Engineer: The target is the aspartyl-phosphate phosphatase spo0E domain protein from Aneurinibacillus.

Target sequence: MNREECNHMSLAVEIEQKRSIMVEVAKQKNFNLSHPDVLRASQELDRLIEKQMKQIRKRNEQTESR

Starting nanobody, numbered sequentially along the chain: QVQLVESGGGLAQAGGSLRLSCAASGRSLNILMSAWFRQPPGKEREFVAAGVWHTGSTYYADSVKGRFTISRDNAKNTVYLQMNSLKPEDTAVYYCAAIVGDYDELFRHSGYWGQGTQVTVSS

Predicted complex (target, then binder):
């Protein structure tokens, strides 16, 4: 497994961990979606998803060029 | 600037159905999480239903399980609450809440509440 594949798998694991945390935080706050802790957890998850999508796009562009 | 607008409230008979809608106005928006709350006359606002759209997971208050269904139409930036088998106890002002993300720039998330829509269920 090369470095890029290893990073992608680690990011996927981190995303699932943050997704679980976001759900638990939301439940703890009775789904008060204005609560700062819920917003922060949602923002962290989206940042990781954006990073994953950027990595996928970069890999696809490299494959397409070759 | 995002506004959430609820619609679909009104008068229903016990045993009847209503579908509430919550439309997010604004461009380049993604509804990431949504929830419905209700405030019965003279009572505190209480949780009804929630959706976490990254996973499609949904959650319901015990009093509405099996009768209400929350859903999202991503293309229309609209969240729905299908309310079946209505009871007089469901009489309340219903509020939509959502966490909305902006696709264009930073993943800035903000929580919004709608203004509410009245649901009245007569016996």
């Amino acid at each position: 497994m090369n470095r890029e594949e290893c990073n992608h798998m680690s990011l996927a694991v981190e995303i699932e961990q943050k997704r679980s945390i976001m759900v638990e935080v939301a439940k703890q706050k009775n789904f008060n979606l204005s609560h700062p802790d819920v917003l922060r957890a949602s923002q962290e998850l989206d940042r990781l998803i954006e990073k994953q999508m950027k990595q996928i796009r970069k890999r696809n562009e490299q494959t397409e060029s070759r | 600037q995002v506004q959430l607008v609820e619609s679909g409230g009104g008068l229903a008979q016990a045993g009847g159905s209503l579908r509430l809608s919550c439309a997010a106005s604004g461009r380049s928006l993604n509804i990431l999480m949504s929830a419905w709350f209700r405030q019965p006359p003279g009572k505190e606002r209480e949780f009804v239903a929630a959706g976490v759209w990254h996973t499609g997971s949904t959650y319901y208050a015990d009093s509405v399980k099996g009768r209400f269904t929350i859903s999202r139409d991503n293309a229309k930036n609209t969240v729905y609450l299908q309310m079946n088998s209505l009871k007089p106890e469901d009489t309340a002002v219903y509020y939509c809440a959502a966490i909305v993300g902006d696709y264009d720039e930073l993943f800035r998330h903000s929580g919004y509440w709608g203004q509410g829509t009245q649901v009245t269920v007569s016996s």

Analyst: All the structures and binding effects we discuss are predicted by computation, and none is measured.

Engineer: What does M33I do in the binder's CDR1?

Analyst: It ranks worse than the start and is dropped. The binder's methionine rests against the target's hydrophobic M22, L33 and V38. With isoleucine there is no reliable model of the complex, so the contacts cannot show what goes amiss.

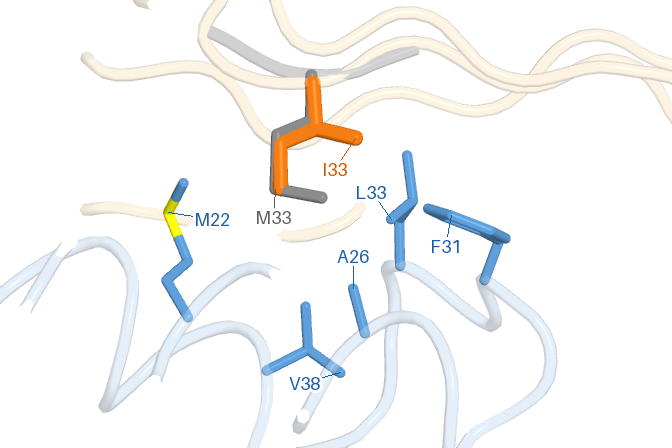
M33I overlaid on the earlier pose, with the old side chain gray, the new one orange, and target M22, A26, F31, L33 and V38 blue. Dashes in these pictures mark polar contacts in a single prediction; the description keeps to bonds found in a majority of the models.

Engineer: How about A50R, in CDR2?

Analyst: That is a large predicted loss. The binder's small A50 sits against the ring of target F31. A long, charged arginine probably cannot fit there, though this is an inference, since the design has no dependable pose.

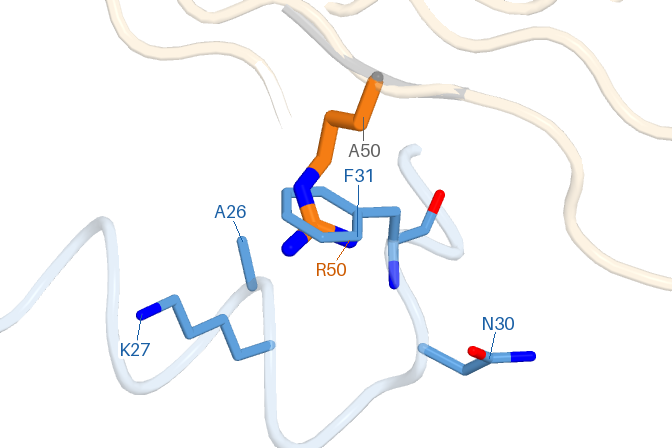
A50R overlaid on the earlier pose, near target A26, K27, N30 and F31.

Engineer: And G111M, in CDR3?

Analyst: It ranks far worse, so the start remains the best design so far. The glycine only grazes target L33, S34 and L39. There may be no room for a side chain, but the edited binder cannot be placed with enough certainty to tell.

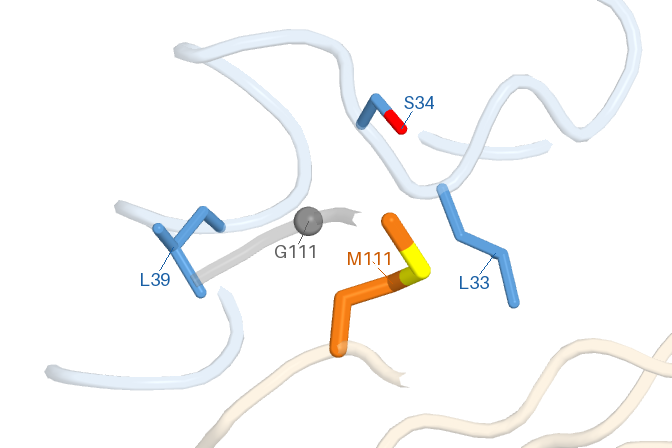
G111M beside target L33, S34 and L39.

Engineer: What happens with H109S, also in CDR3?

Analyst: The modelled interface improves, and this becomes the best design so far. Serine keeps histidine's hydrogen bonds to target S42 and D46 with less bulk against the helix, and the backbone hydrogen bond shifts from target Q43 to D46. Binder Y103 now touches and hydrogen-bonds to D46, while binder F107 reaches target M53. The smaller side chain may let the loop settle more comfortably.

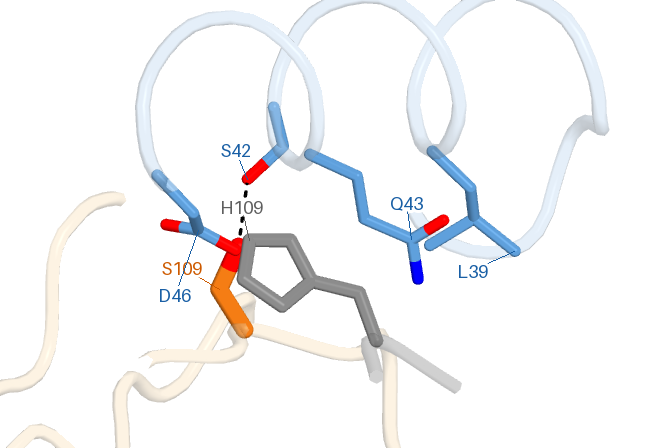
H109S with target L39, S42, Q43 and D46.

Engineer: On top of that, what about M33I+G101R, in CDR1 and CDR3?

Analyst: The pair is a predicted gain, and both edits carry forward. Where glycine has no steady contact, arginine forms a salt bridge with target D46. Binder I33 keeps target M22 and L33, trading V23 and A26 for F31. Binder I99 also gains target V38, while binder Y103 lets go of D46. Since M33I alone ranks worse in the starting design, the salt bridge is the likelier cause, but this design does not separate the edits.

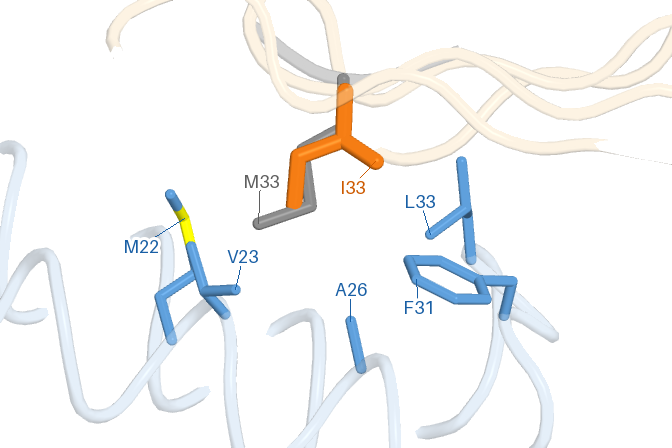
M33I among target M22, V23, A26, F31 and L33.

Engineer: How does R101S+R108Y fare, with both edits in CDR3?

Analyst: It is a far poorer predicted binder. Serine at 101 only skims target D46, so the salt bridge is gone. Tyrosine at 108 stays as marginal to target Q43 and D46 as the arginine it replaces. That points toward position 101, without clearing the other edit.

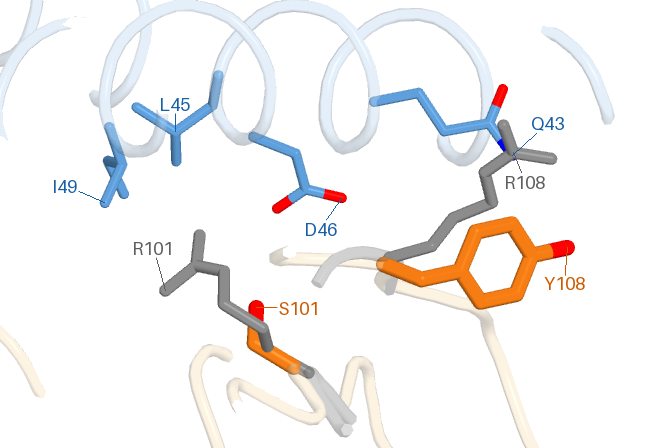
R101S+R108Y with target Q43, L45, D46 and I49.

Engineer: What about Y103F+F107P, in the same loop?

Analyst: The ranking is about the same, and neither edit is kept. Binder F103 just brushes target I49. Proline at 107 retains phenylalanine's contacts with target I49, E50 and M53, though not D46. Elsewhere, binder I33 swaps target M22 for V23, and binder S109 loses a backbone hydrogen bond to target Q43. Binder R101 gains target I49 but nears the target's positive R19. These shifts may offset each other.

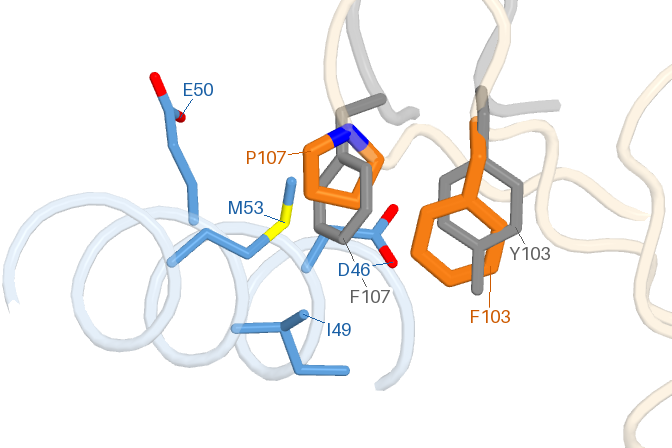
Y103F+F107P with target D46, I49, E50 and M53.

Engineer: And A97L+F107E, again in CDR3?

Analyst: The modelled interface deteriorates sharply. Glutamate at 107 gives up the ring's contacts with target D46, I49, E50 and M53, plausibly repelled by the acidic residues among them. Leucine at 97 meets target N32 and L33, where alanine hardly reaches L33, but added contact could also mean crowding. Either edit may be responsible.

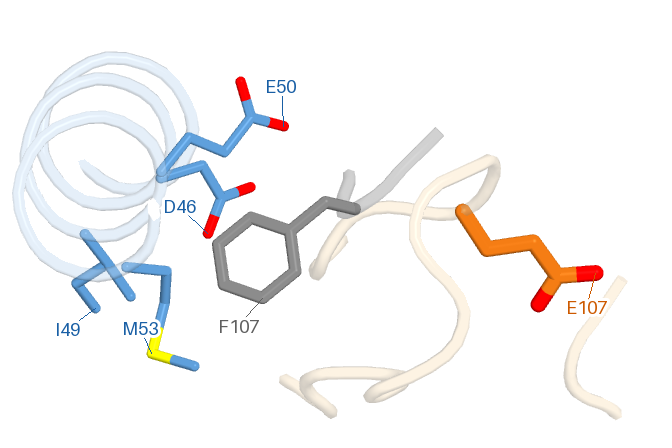
F107E facing target D46, I49, E50 and M53.

Engineer: What does F107P do alone?

Analyst: It ranks about level with the best design so far, which stays in place. Proline again lies against target I49, E50 and M53. Among the shifts elsewhere, binder R101 gains target L45 and binder F47 loses target N30. A compact nonpolar ring seems to serve this patch about as well as an aromatic one.

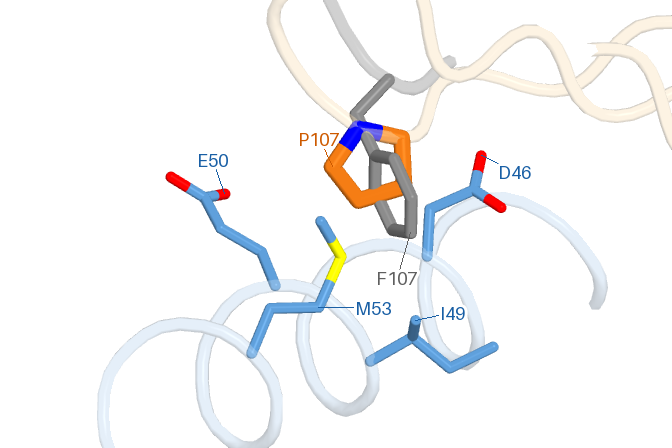
F107P against target D46, I49, E50 and M53.

Engineer: How about S109L, in CDR3?

Analyst: It brings a large predicted loss. Leucine touches target L45 and D46 and keeps the backbone hydrogen bond to D46. However, serine's side-chain hydrogen bonds to target S42 and D46 disappear, as does its backbone bond to Q43. Nonpolar contact apparently cannot make up for leaving those polar groups without their partner.

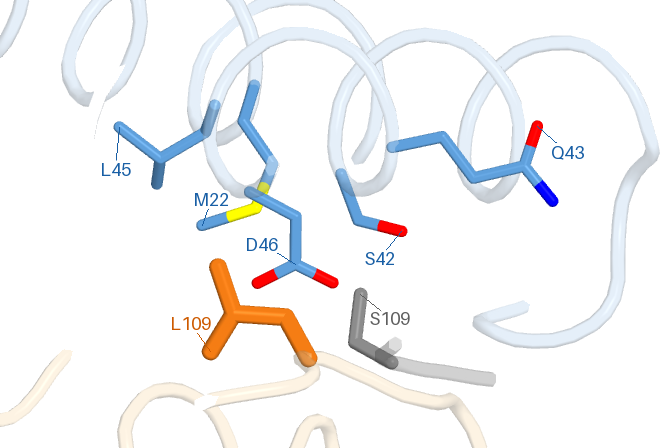
S109L with target M22, S42, Q43, L45 and D46.

Engineer: And R101V, in the same loop?

Analyst: This design ranks far worse. Valine makes no lasting contact, and the salt bridge to target D46 is lost. Binder I33 also loses target M22, binder I99 loses target V38, and binder S109 loses its backbone bond to target Q43. This single edit isolates the arginine's importance and suggests that its reach and charge help steady the wider interface.

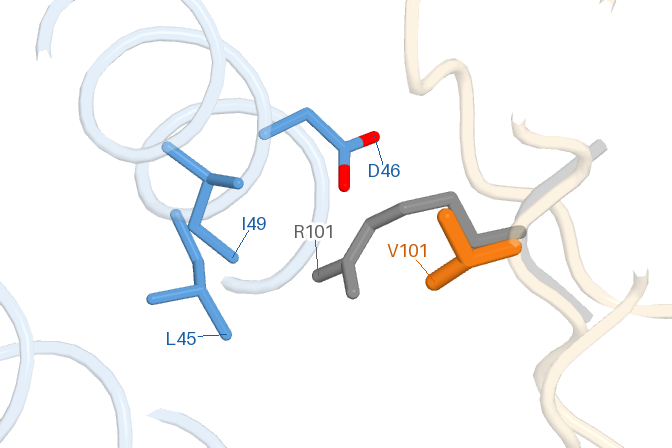
R101V near target L45, D46 and I49.

Engineer: What comes of I99L, in CDR3?

Analyst: It is a better predicted binder and becomes the best design so far. Isoleucine contacts target L33 and V38, whereas leucine keeps L33 and reaches M22 and S42. Binder I33 meanwhile gives up M22. The two side chains are equal in size, so branching farther from the backbone probably fits this largely hydrophobic surface better.

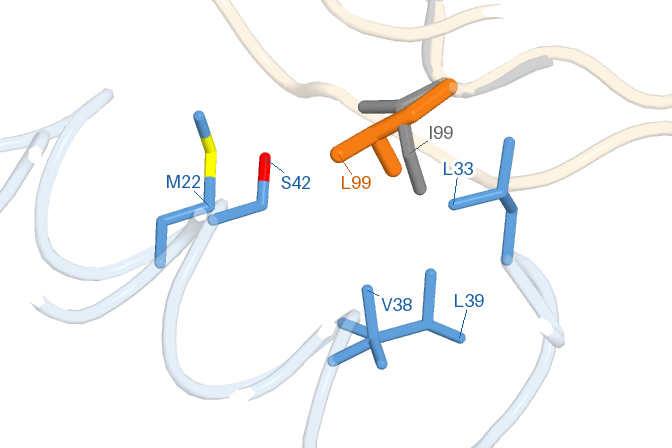
I99L among target M22, L33, V38, L39 and S42.

Engineer: From there, what about V52L+L99Q, in CDR2 and CDR3?

Analyst: The predicted loss is large. Glutamine at 99 hydrogen-bonds to target S42 but abandons the nonpolar contacts with M22 and L33. Leucine at 52 keeps valine's contact with target V23 and adds F31. A polar amide in a hydrophobic spot is the more plausible cause, although neither edit is tested alone.

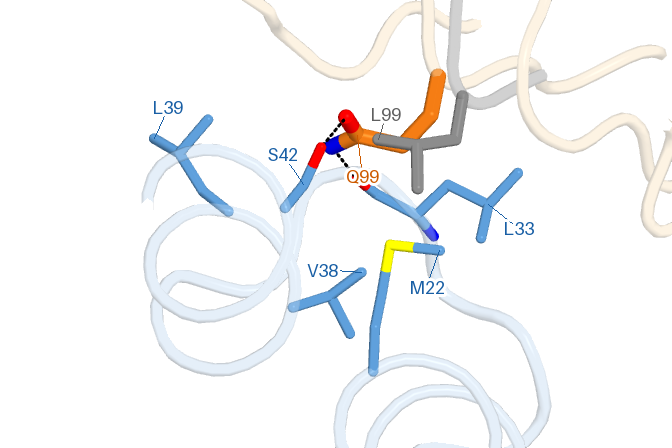
L99Q with target M22, L33, V38, L39 and S42.

Engineer: How does F107P fare now that the binder carries L99?

Analyst: The ranking is essentially unchanged, so F107 stays. Proline keeps target E50 and M53 and adds I49. Binder R101 gains target L45 and I49, and binder L106 gains target E50, while binder S109 loses its backbone bond to target Q43. Extra contacts do not necessarily make a better predicted binder.

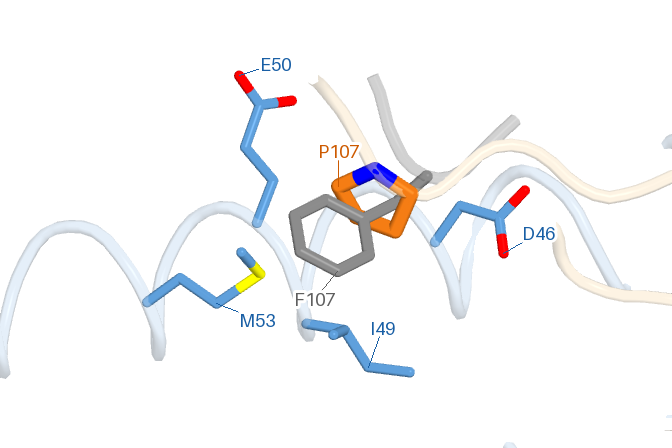
F107P beside target D46, I49, E50 and M53.

Engineer: And Y103F by itself?

Analyst: There is no clear predicted gain or loss, and tyrosine stays. Neither ring holds a steady contact with the target in this design, so removing the hydroxyl probably costs the interface nothing.

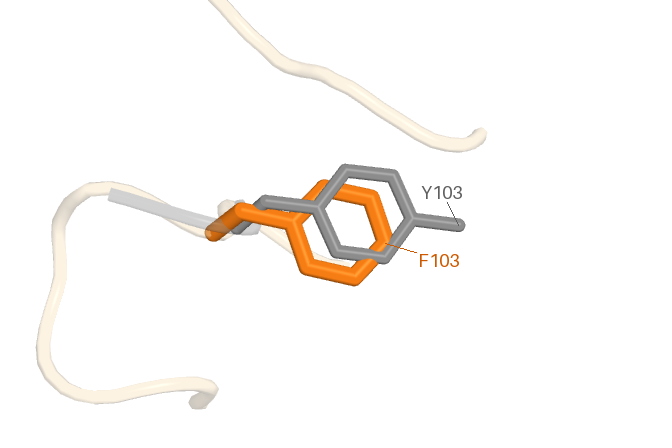
Y103F, with no target residue close enough to draw.

Engineer: What does S110T do, in CDR3?

Analyst: It ranks about the same and is not adopted. Serine and threonine both lie at the very edge of target L39, and the extra methyl group finds no new partner.

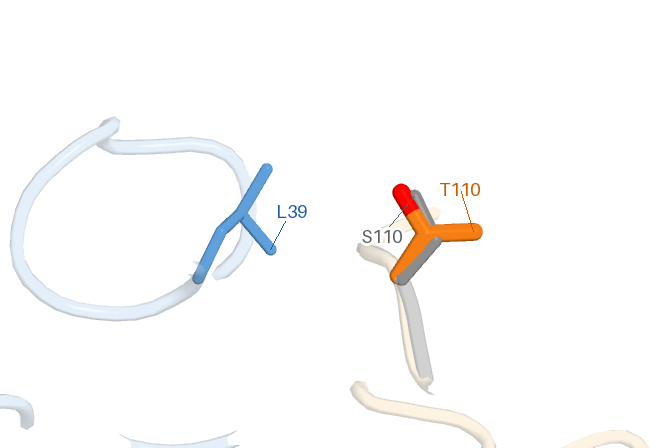
S110T near target L39.

Engineer: How about R108M, in that loop too?

Analyst: The modelled interface holds steady, and arginine is retained. Methionine leans on target Q43 just as arginine does. The positive charge therefore seems dispensable at binder position 108, where it forms no salt bridge.

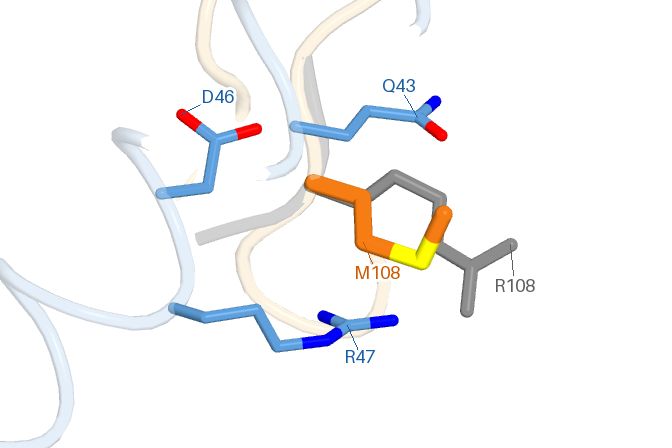
R108M with target Q43, D46 and R47.

Engineer: And H54S, in CDR2?

Analyst: It is a comparable predicted binder, so histidine stays. The histidine rests against target R19, while serine only grazes R19 and V23. Binder V52 picks up target F31, which may compensate, or the histidine's contact may simply matter little.

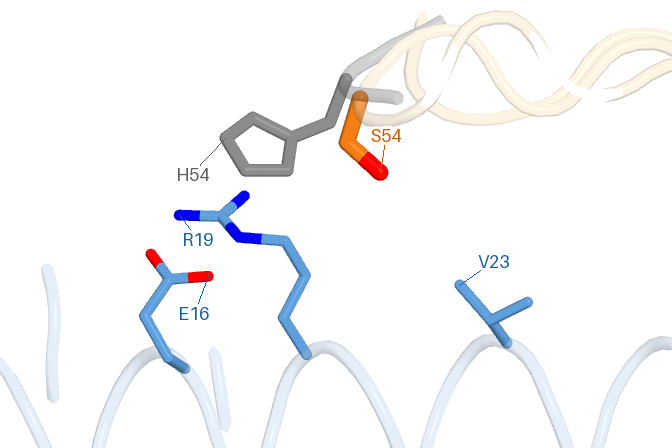
H54S near target E16, R19 and V23.

Engineer: What happens with S109H, which restores the starting residue?

Analyst: It ranks far worse, and serine stays. Histidine presses against target S42, L45 and D46 and hydrogen-bonds to the backbone of S42, but serine's bonds to D46 and Q43 are lost. Binder F107 also loses target M53. Together with the leucine result, this suggests that the site favors a side chain both small and polar.

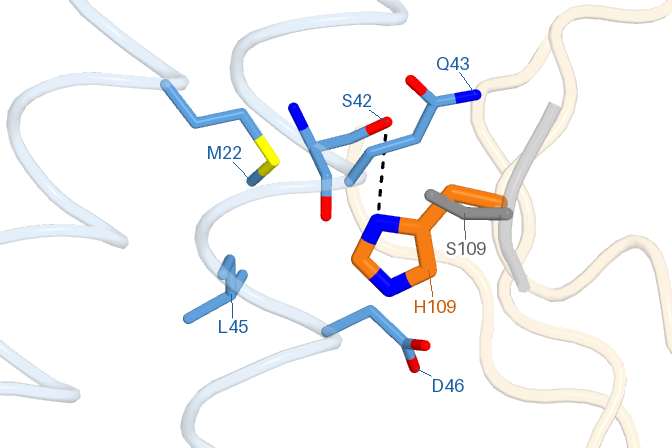
S109H with target M22, S42, Q43, L45 and D46.

Engineer: Which design is best overall?

Analyst: The one carrying M33I+I99L+G101R+H109S. It ranks far better than the start, and its interface is predicted with confidence.

Final sequence: QVQLVESGGGLAQAGGSLRLSCAASGRSLNILISAWFRQPPGKEREFVAAGVWHTGSTYYADSVKGRFTISRDNAKNTVYLQMNSLKPEDTAVYYCAALVRDYDELFRSSGYWGQGTQVTVSS

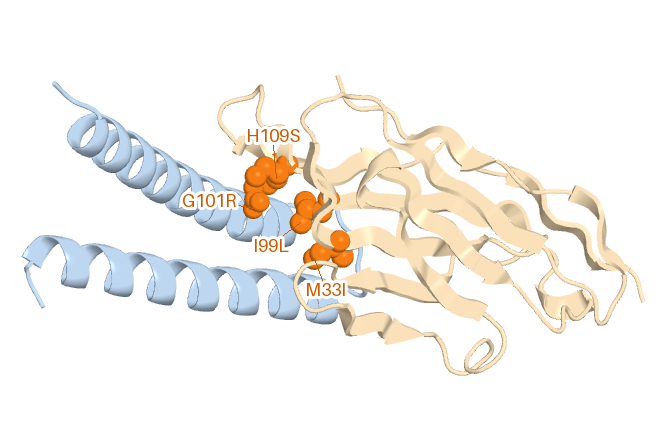
The whole final complex, with the target pale blue, the binder pale orange, and side chains that differ from the start as orange spheres.

Engineer: So what does this target want from a binder?

Analyst: The predictions favor polar partners for target S42 and D46, next to nonpolar cover for target M22, F31 and L33. In CDR3, that means arginine at 101 for the salt bridge to D46, a small serine at 109 for hydrogen bonds to S42 and D46, and leucine at 99 against M22 and L33. Binder I33, F37, F47, A50 and Y59 surround target F31, although the aromatic residues in that group are untested. At binder position 107, phenylalanine or proline can cover target E50 and M53.

The predictions disfavor bulky replacements for binder A50, G111 and S109, and shorter, neutral ones for R101. An acid at 107 and a polar residue at 99 also look unwise, though that evidence comes from paired edits. Binder positions 54, 103, 108 and 110 tolerate the single edits tried, with no predicted gain.